The binder covers a surface of a phage repressor protein from Veillonella that is formed by two helices and their adjoining loops. One helix presents acidic side chains beside an arginine, while the other mixes charged residues with leucine, alanine and valine.

Target sequence: MDVQALKAKILSCGYNIVEFSDRVGIDRSTFYRRLDKDGNNFTIEEALRIKAVLSLTDSEAYSIFLSK

Starting nanobody (VHH): QVQLVESGGGLVQTGGSLRLSCAASGRTSSINDMGWFRQAPGKEREFVSSIIWRNGYPFYANSVKGRFTISRDNAKNTVYLQMNSLKAEDTAVYYCAALANPKGRFNSPSSYDYWGQGTQVTVSS

Computed backbone of the complex, before any changes:
């Protein structure tokens, strides 16, 4: 996934990483580890929560979560 | 200021269904999430379900997944909790709550700014 695009979108929506992990209900140490590991370990449910909270379009979600 | 009014509580047999409603009034444009919490006697208030107001995305406590469904009616500023397959363990006072801070944690009572007075749900065998 595109970790840098995800981080950029989180910041542009007014969150820091800790605030965002709380908002989506993912433990903050887990969230940091997933970001550090290229984000490949997010579950589908977690990705859907992230999409909903950030109001991602389908195209944006594809670019972030399913990119090389 | 937001006011929340719950309705729909009552007595029902195990396996039965109830539908709770919560109507919001006042400065409702400040609401980001609406949710349901419950409290049994002698226990802490616990998260049941919530919904992101702008897009309808739901969250559920594991204990109610598959049995309860949260929904909204934006035109009426109302959230609903459809409770199916009720168990004795679901007996509690159910509170409607509204979260105004977009950074608040969806399942933490301390994140919610407005609370209803509660409606009793009693599940008997």
């Amino acid at each position: 996934m595109d970790v840098q695009a995800l981080k950029a979108k989180i910041l542009s929506c007014g969150y820091n990483i800790v605030e965002f992990s709380d908002r989506v209900g993912i433990d903050r140490s887990t969230f940091y580890r997933r970001l550090d590991k290229d984000g490949n370990n997010f579950t589908i449910e977690e990705a859907l929560r992230i999409k909903a909270v950030l109001s991602l379009t389908d195209s944006e979600a594809y670019s972030i979560f399913l990119s090389k | 200021q937001v006011q929340l009014v719950e309705s729909g509580g009552g007595l029902v047999q195990t396996g039965g269904s109830l539908r709770l409603s919560c109507a919001a009034s006042g400065r409702t444009s400040s609401i980001n999430d609406m949710g349901w919490f419950r409290q049994a006697p002698g226990k802490e208030r616990e998260f049941v379900s919530s919904i992101i107001w702008r897009n309808g995305y739901p969250f559920y406590a594991n204990s109610v997944k598959g049995r309860f469904t949260i929904s909204r009616d934006n035109a009426k500023n109302t959230v609903y909790l459809q409770m199916n397959s009720l168990k004795a363990e679901d007996t509690a006072v159910y509170y409607c709550a509204a979260l105004a801070n977009p950074k608040g944690r969806f399942n933490s009572p301390s994140s919610y700014d407005y609370w209803g007075q509660g409606t009793q749900v009693t599940v008997s065998s």

All structures and binding effects described here are predicted by computation, not measured. Numbering is sequential along each chain, with no antibody scheme. Target residues are labelled as such, and all others belong to the binder, whose variable loops are CDR1, CDR2 and CDR3. Each step is compared with the parent sequence, the best design so far.

## Step 1: Position 54

Arg54 to Asn replaces a long, charged CDR2 side chain with a short, neutral one. The starting design has no reliable placement on the target, so its contacts are unknown. Predicted binding is about the same, and the substitution is not kept. Asn54 makes no consistent contact.

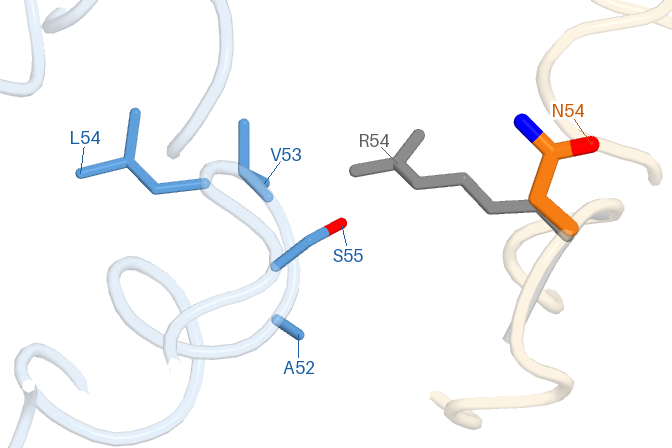
Arg54 to Asn near target Ala52, Val53 and Ser55, with the old side chain gray, the new one orange and the target blue. In every panel, a dashed line is a polar contact in that particular model; a bond that most other predictions lack is treated as absent in the text.

## Step 2: Positions 57, 104 and 106

Tyr57 to Glu in CDR2 accompanies Gly104 to Met and Phe106 to Val in CDR3, again with no known starting contacts. The combination is predicted to impair binding and is dropped. Its placement is also uncertain, so contacts cannot explain the result.

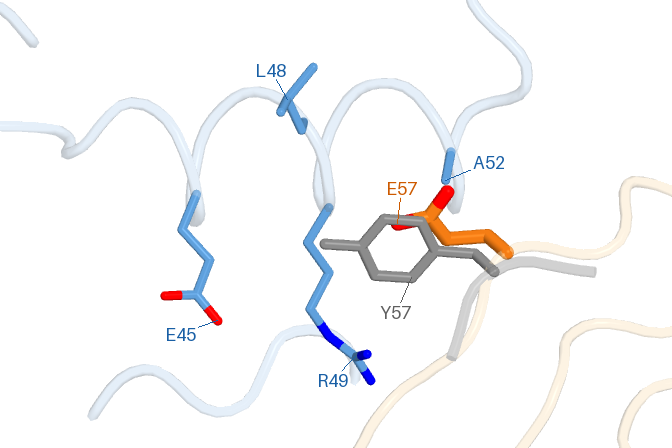
Tyr57 to Glu beside target Leu48, Arg49 and Ala52.

## Step 3: Positions 57 and 104

Tyr57 to Lys adds a positive charge, and Gly104 to Tyr adds a bulky ring. This pair is predicted to impair binding. No dependable interface emerges to suggest why, and the starting design remains the parent sequence.

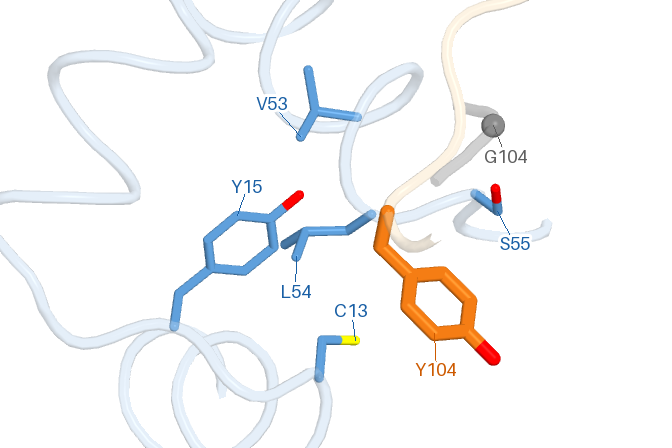
Gly104 to Tyr near target Tyr15 and Val53, with the old binder laid onto the new pose.

## Step 4: Positions 99 and 100

Leu99 to Lys and Ala100 to Val alter the beginning of CDR3, whose contacts are so far undefined. Together they are predicted to improve binding, and both are carried forward.

The binder now has a defined placement. Val100 makes no lasting contact, and Lys99 lies near target Arg23, where like charges should repel. These contacts do not explain the gain, which might instead reflect a change in loop shape.

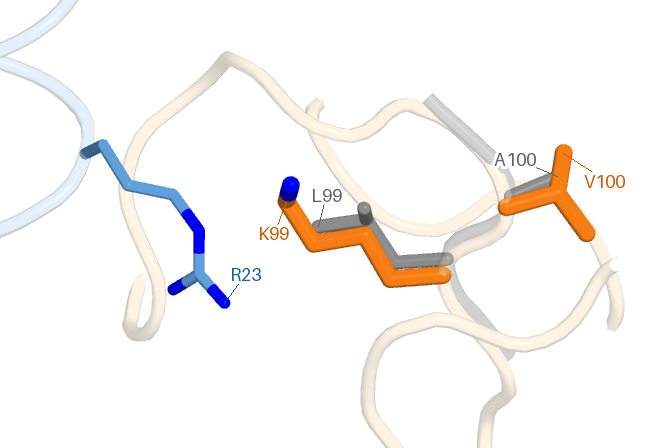
Leu99 to Lys and Ala100 to Val, shown with target Arg23.

## Step 5: Positions 33, 99 and 103

The substitutions are Asp33 to Glu in CDR1, Lys99 to Tyr and Lys103 to Asn. Asp33 forms a salt bridge with target Arg23, near Lys99. Lys103 rests against target Tyr15 and Glu19, pairing its charge with the latter.

The set is predicted to impair binding severely and is discarded. The defined placement disappears, plausibly because asparagine cannot form one salt bridge and the longer glutamate may distort the other.

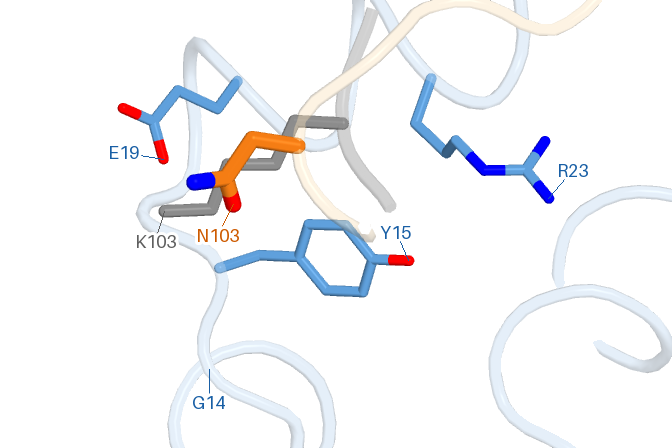
Lys103 to Asn near target Tyr15, Glu19 and Arg23.

## Step 6: Positions 32, 105 and 106

Asn32 to Ser joins Arg105 to Lys and Phe106 to Leu. Asn32 has no regular partner, Arg105 forms a salt bridge with target Asp22 and touches target Gly25, and Phe106 lies against target Val24 and Arg49. The trio is predicted to improve binding and enters the parent sequence.

Ser32 remains without a partner, and Lys105 touches target Asp22 without the salt bridge. Leu106 meets target Gly25 and makes a backbone-to-backbone hydrogen bond with target Asp22. Lys103 gains a hydrogen bond to the backbone of target Gly14, while Pro102 loses one to target Tyr15 and framework Lys65 approaches the like-charged target Arg49. A better-seated CDR3 may outweigh these costs, though no single substitution can be credited.

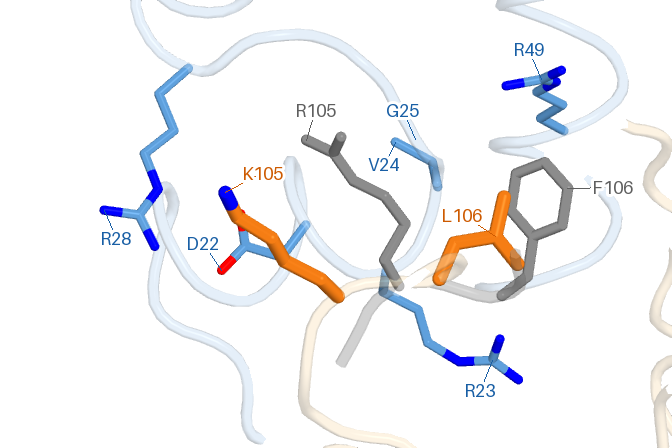
Phe106 to Leu and Arg105 to Lys near target Asp22, Val24, Gly25 and Arg49.

## Step 7: Positions 52, 59 and 102

Ile52 to Tyr changes a residue touching target Ala52 and Val53, and Phe59 to Tyr one touching target Arg49. Pro102 to Val replaces a residue that contacts target Arg23 and hydrogen-bonds to it through its own backbone.

Predicted binding is greatly impaired, and none is kept. The variant has no clear placement. One possibility is that Tyr52 is too large for the small hydrophobic patch.

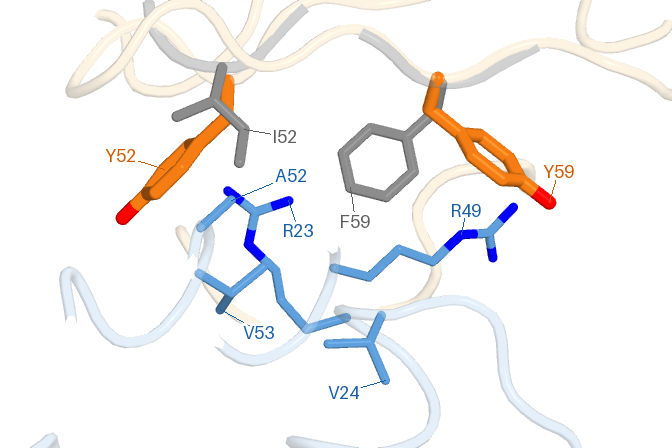
Phe59 to Tyr and Ile52 to Tyr, laid onto the earlier pose near target Arg49, Ala52 and Val53.

## Step 8: Positions 57 and 106

Tyr57 to His is paired with Leu106 to Trp. Tyr57 covers target Leu48, Arg49 and Ala52, while Leu106 engages target Asp22 and Gly25. The pair is predicted to impair binding, so the parent sequence stands.

Both new residues retain those contacts, Phe59 reaches target Val24, and Lys65 leaves target Arg49. Nothing in this pattern accounts for the decline.

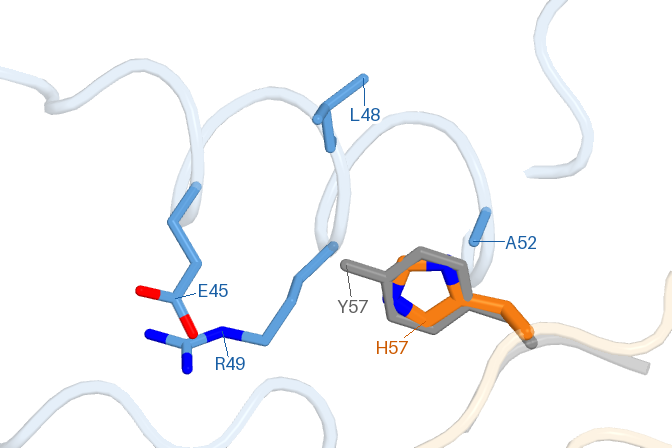
Tyr57 to His against target Leu48, Arg49 and Ala52.

## Step 9: Positions 104 and 106

Gly104 to Arg enlarges a residue that only grazes target Asp22 and Arg23, and Leu106 to Val shortens the side chain beside target Gly25. These substitutions are predicted to impair binding sharply and are dropped. Placement becomes uncertain. The arginine may be repelled by target Arg23, or valine's branching may disturb the backbone hydrogen bond.

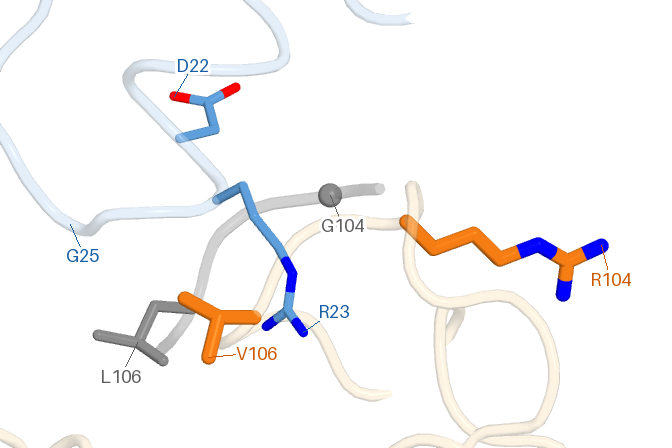
Leu106 to Val and Gly104 to Arg near target Asp22, Arg23 and Gly25.

## Step 10: Positions 57 and 102

Tyr57 to Met removes the ring over target Leu48, Arg49 and Ala52, while Pro102 to Glu introduces an acid beside target Arg23. Predicted binding is strongly impaired, and neither is retained. No reliable interface remains, perhaps because any new charge attraction cannot offset the loss of two rigid side chains.

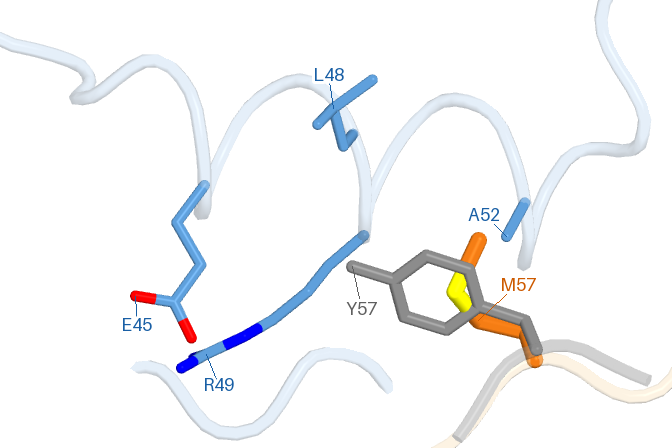
Tyr57 to Met beside target Leu48, Arg49 and Ala52.

## Step 11: Positions 52, 103 and 105

Here Ile52 to Leu comes with Lys103 to Arg and Lys105 to Met. Ile52 touches target Ala52 and Val53, Lys103 engages target Gly14, Tyr15 and Glu19, and Lys105 meets target Asp22.

The set is predicted to impair binding heavily and is discarded. With no settled placement, the reason is conjectural: shape may matter at 52 and 103, and methionine removes a positive charge near an acid.

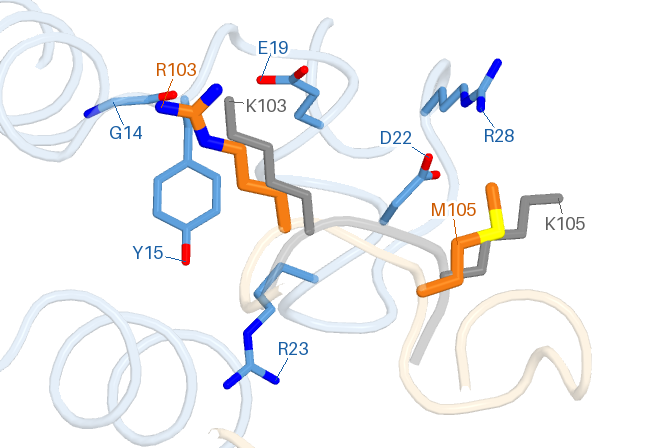
Lys103 to Arg and Lys105 to Met, laid onto the earlier pose near target Tyr15, Glu19 and Asp22.

## Step 12: Positions 102 and 106

Pro102 to Gly removes the ring touching target Arg23. Leu106 to Phe restores the original residue at the position now engaging target Asp22 and Gly25. The pair is predicted to impair binding and is not adopted.

Gly102 makes backbone hydrogen bonds to target Tyr15 and Arg23. Phe106 touches target Gly25 and Arg49 but lacks the backbone bond to target Asp22. In CDR2, Arg54 loses its hydrogen bond to target Ala52, and Tyr57 loses contact with target Leu48. The disturbance may therefore extend across both loops.

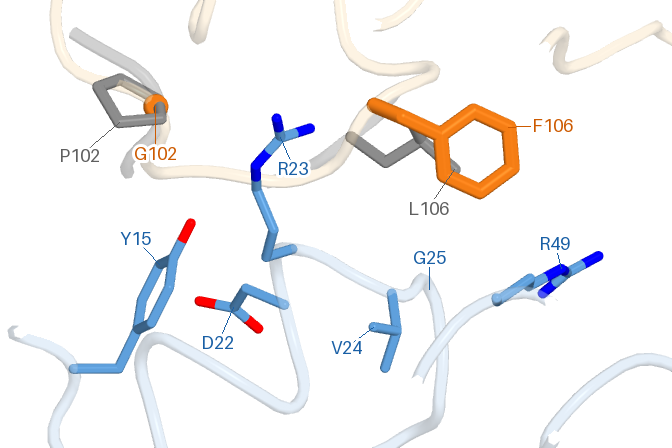
Leu106 to Phe and Pro102 to Gly near target Tyr15, Asp22, Arg23 and Arg49.

## Step 13: Positions 102 and 104

Pro102 to Gln and Gly104 to Glu change two neighbours of target Arg23, the first hydrogen-bonded to it and the second just brushing it. Binding is predicted to be essentially unchanged, and the parent sequence stays.

Gln102 preserves the backbone bond, which evidently does not require proline. Glu104 forms no salt bridge, while Lys103 and Leu106 lose close packing with target Glu19 and Gly25, respectively.

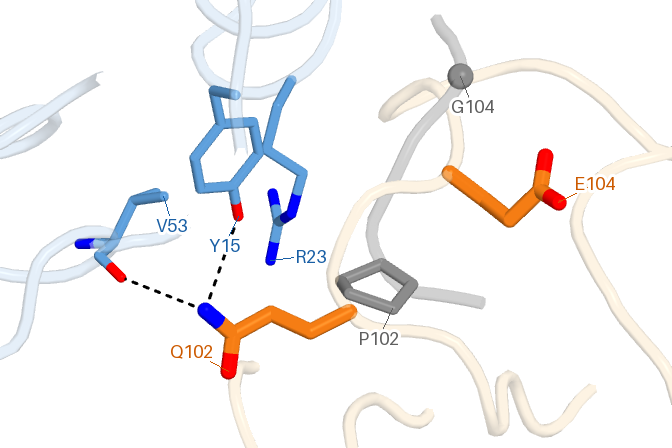
Pro102 to Gln and Gly104 to Glu near target Tyr15, Arg23 and Val53.

## Step 14: Positions 54 and 105

Arg54 to Val accompanies Lys105 to Trp. Although near the like-charged target Arg23, Arg54 hydrogen-bonds to target Ser55 and the backbone of target Ala52 and Val53. Lys105 touches target Asp22.

The pair is predicted to impair binding greatly and is dropped. Placement is no longer clear. Valine cannot supply those hydrogen bonds and tryptophan may fit poorly beside the acid, so either could be responsible.

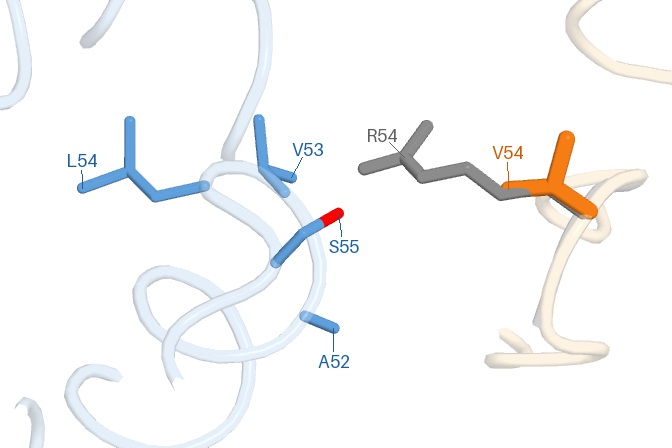
Arg54 to Val, laid onto the earlier pose near target Ala52, Val53 and Ser55.

## Step 15: Positions 55, 102 and 105

This step combines Asn55 to Val, Pro102 to Trp and Lys105 to Arg. Asn55 hydrogen-bonds to the backbone of target Ala52, while the other two contact target Arg23 and Asp22, respectively.

Predicted binding is severely impaired, leaving the parent sequence in place. No dependable interface forms. Since Arg105 was accommodated earlier, the lost polar group at 55 or the bulk at 102 seems the likelier cause.

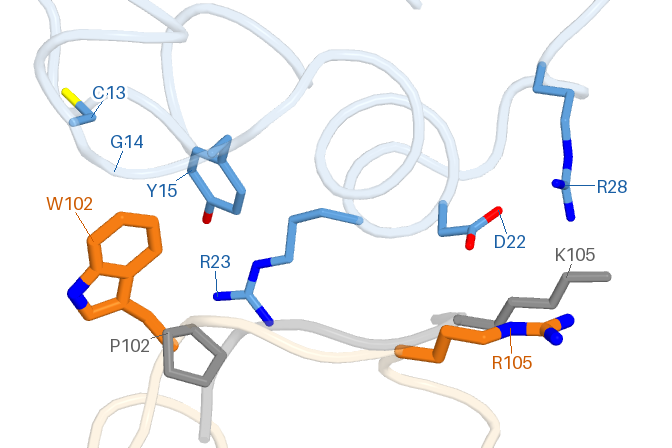
Pro102 to Trp and Lys105 to Arg near target Tyr15, Asp22 and Arg23.

## Step 16: Positions 33 and 57

Asp33 to Tyr replaces the salt-bridge partner of target Arg23, and Tyr57 to Val shrinks the side chain over target Leu48, Arg49 and Ala52. Together they are predicted to impair binding sharply, and both are discarded. The binder loses its defined placement, plausibly because its hold on both helices weakens at once.

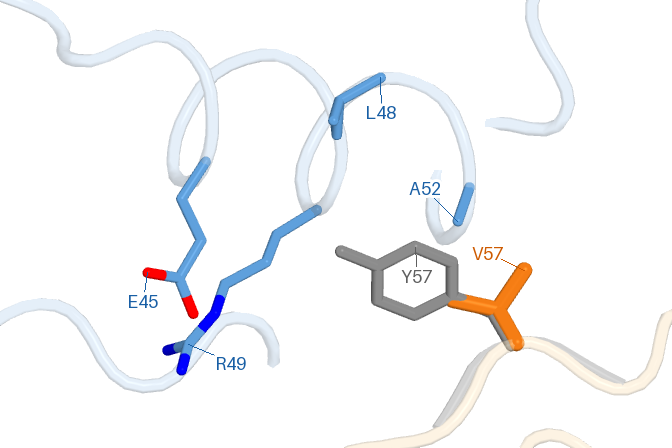
Tyr57 to Val, laid onto the earlier pose near target Leu48, Arg49 and Ala52.

## Step 17: Position 107

Asn107 to Gly removes a CDR3 side chain that has no consistent target contact. This single substitution is predicted to improve binding greatly and is carried forward.

Gly107 has no regular partner either, and Arg54 loses its bond to the backbone of target Ala52, so contacts do not explain the gain. Glycine permits unusual backbone angles and may relieve strain next to Leu106.

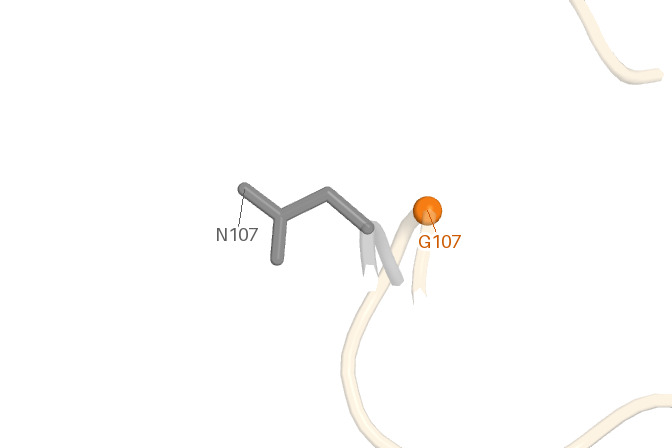
Asn107 to Gly, with no target residue close enough to be drawn.

## Step 18: Positions 102 and 103

Pro102 to Tyr is paired with Lys103 to Gln. The Pro102 backbone bonds to target Arg23, and Lys103 engages target Gly14, Tyr15 and Glu19. The pair is predicted to impair binding strongly and is not kept.

Tyr102 preserves the backbone bond, whereas Gln103 only skims target Glu19. Losing the lysine's salt bridge, hydrogen bond and packing is the likely cause, although the tyrosine may contribute.

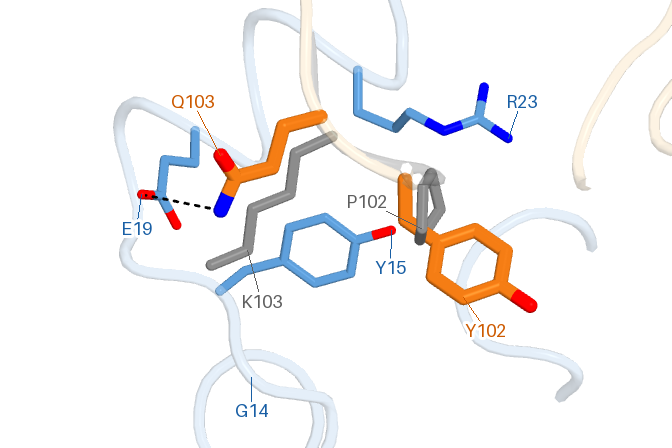
Lys103 to Gln and Pro102 to Tyr near target Gly14, Tyr15, Glu19 and Arg23.

## What the target wants from a binder

The best design comes from step 17: QVQLVESGGGLVQTGGSLRLSCAASGRTSSISDMGWFRQAPGKEREFVSSIIWRNGYPFYANSVKGRFTISRDNAKNTVYLQMNSLKAEDTAVYYCAAKVNPKGKLGSPSSYDYWGQGTQVTVSS

It carries Asn32 to Ser, Leu99 to Lys, Ala100 to Val, Arg105 to Lys, Phe106 to Leu and Asn107 to Gly. Its predicted binding is far better than that of the starting design, with moderate confidence in the modelled interface.

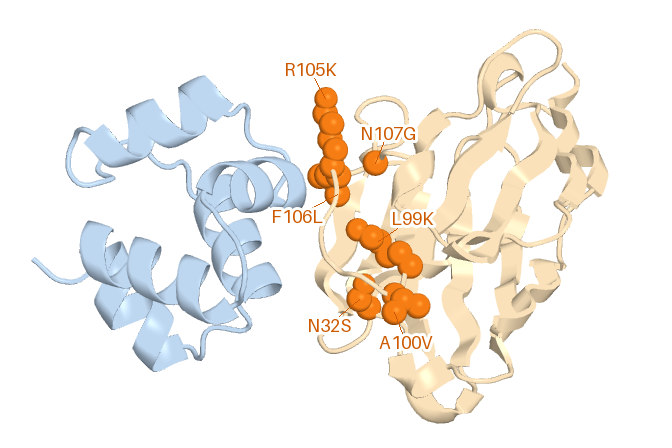
The final complex, with the target pale blue, the binder pale orange and side chains that differ from the start as orange spheres.

Around the target's Glu19 to Val24 stretch, the predictions favor complementary charges and backbone hydrogen bonds. Asp33 pairs with target Arg23, Lys103 pairs with target Glu19 while reaching target Gly14 and Tyr15, and Lys105 lies against target Asp22. The backbones of Pro102 and Leu106 bond to target Arg23 and Asp22, respectively.

On the other helix, they favor hydrophobic packing with polar support: Ile52 on target Ala52 and Val53, and the aromatic Tyr57 and Phe59 around target Arg49. Asn55 bonds to the backbone of target Ala52, and Lys65 forms a salt bridge with target Glu45.

The predictions also favor glycine at 107, the only gain traced to a single substitution, even though it makes no steady contact. They argue against replacing Asp33, Ile52, Tyr57 or Lys103, and against large aromatic residues at 102, 105 or 106, though each of these cautions rests on substitutions made in combination.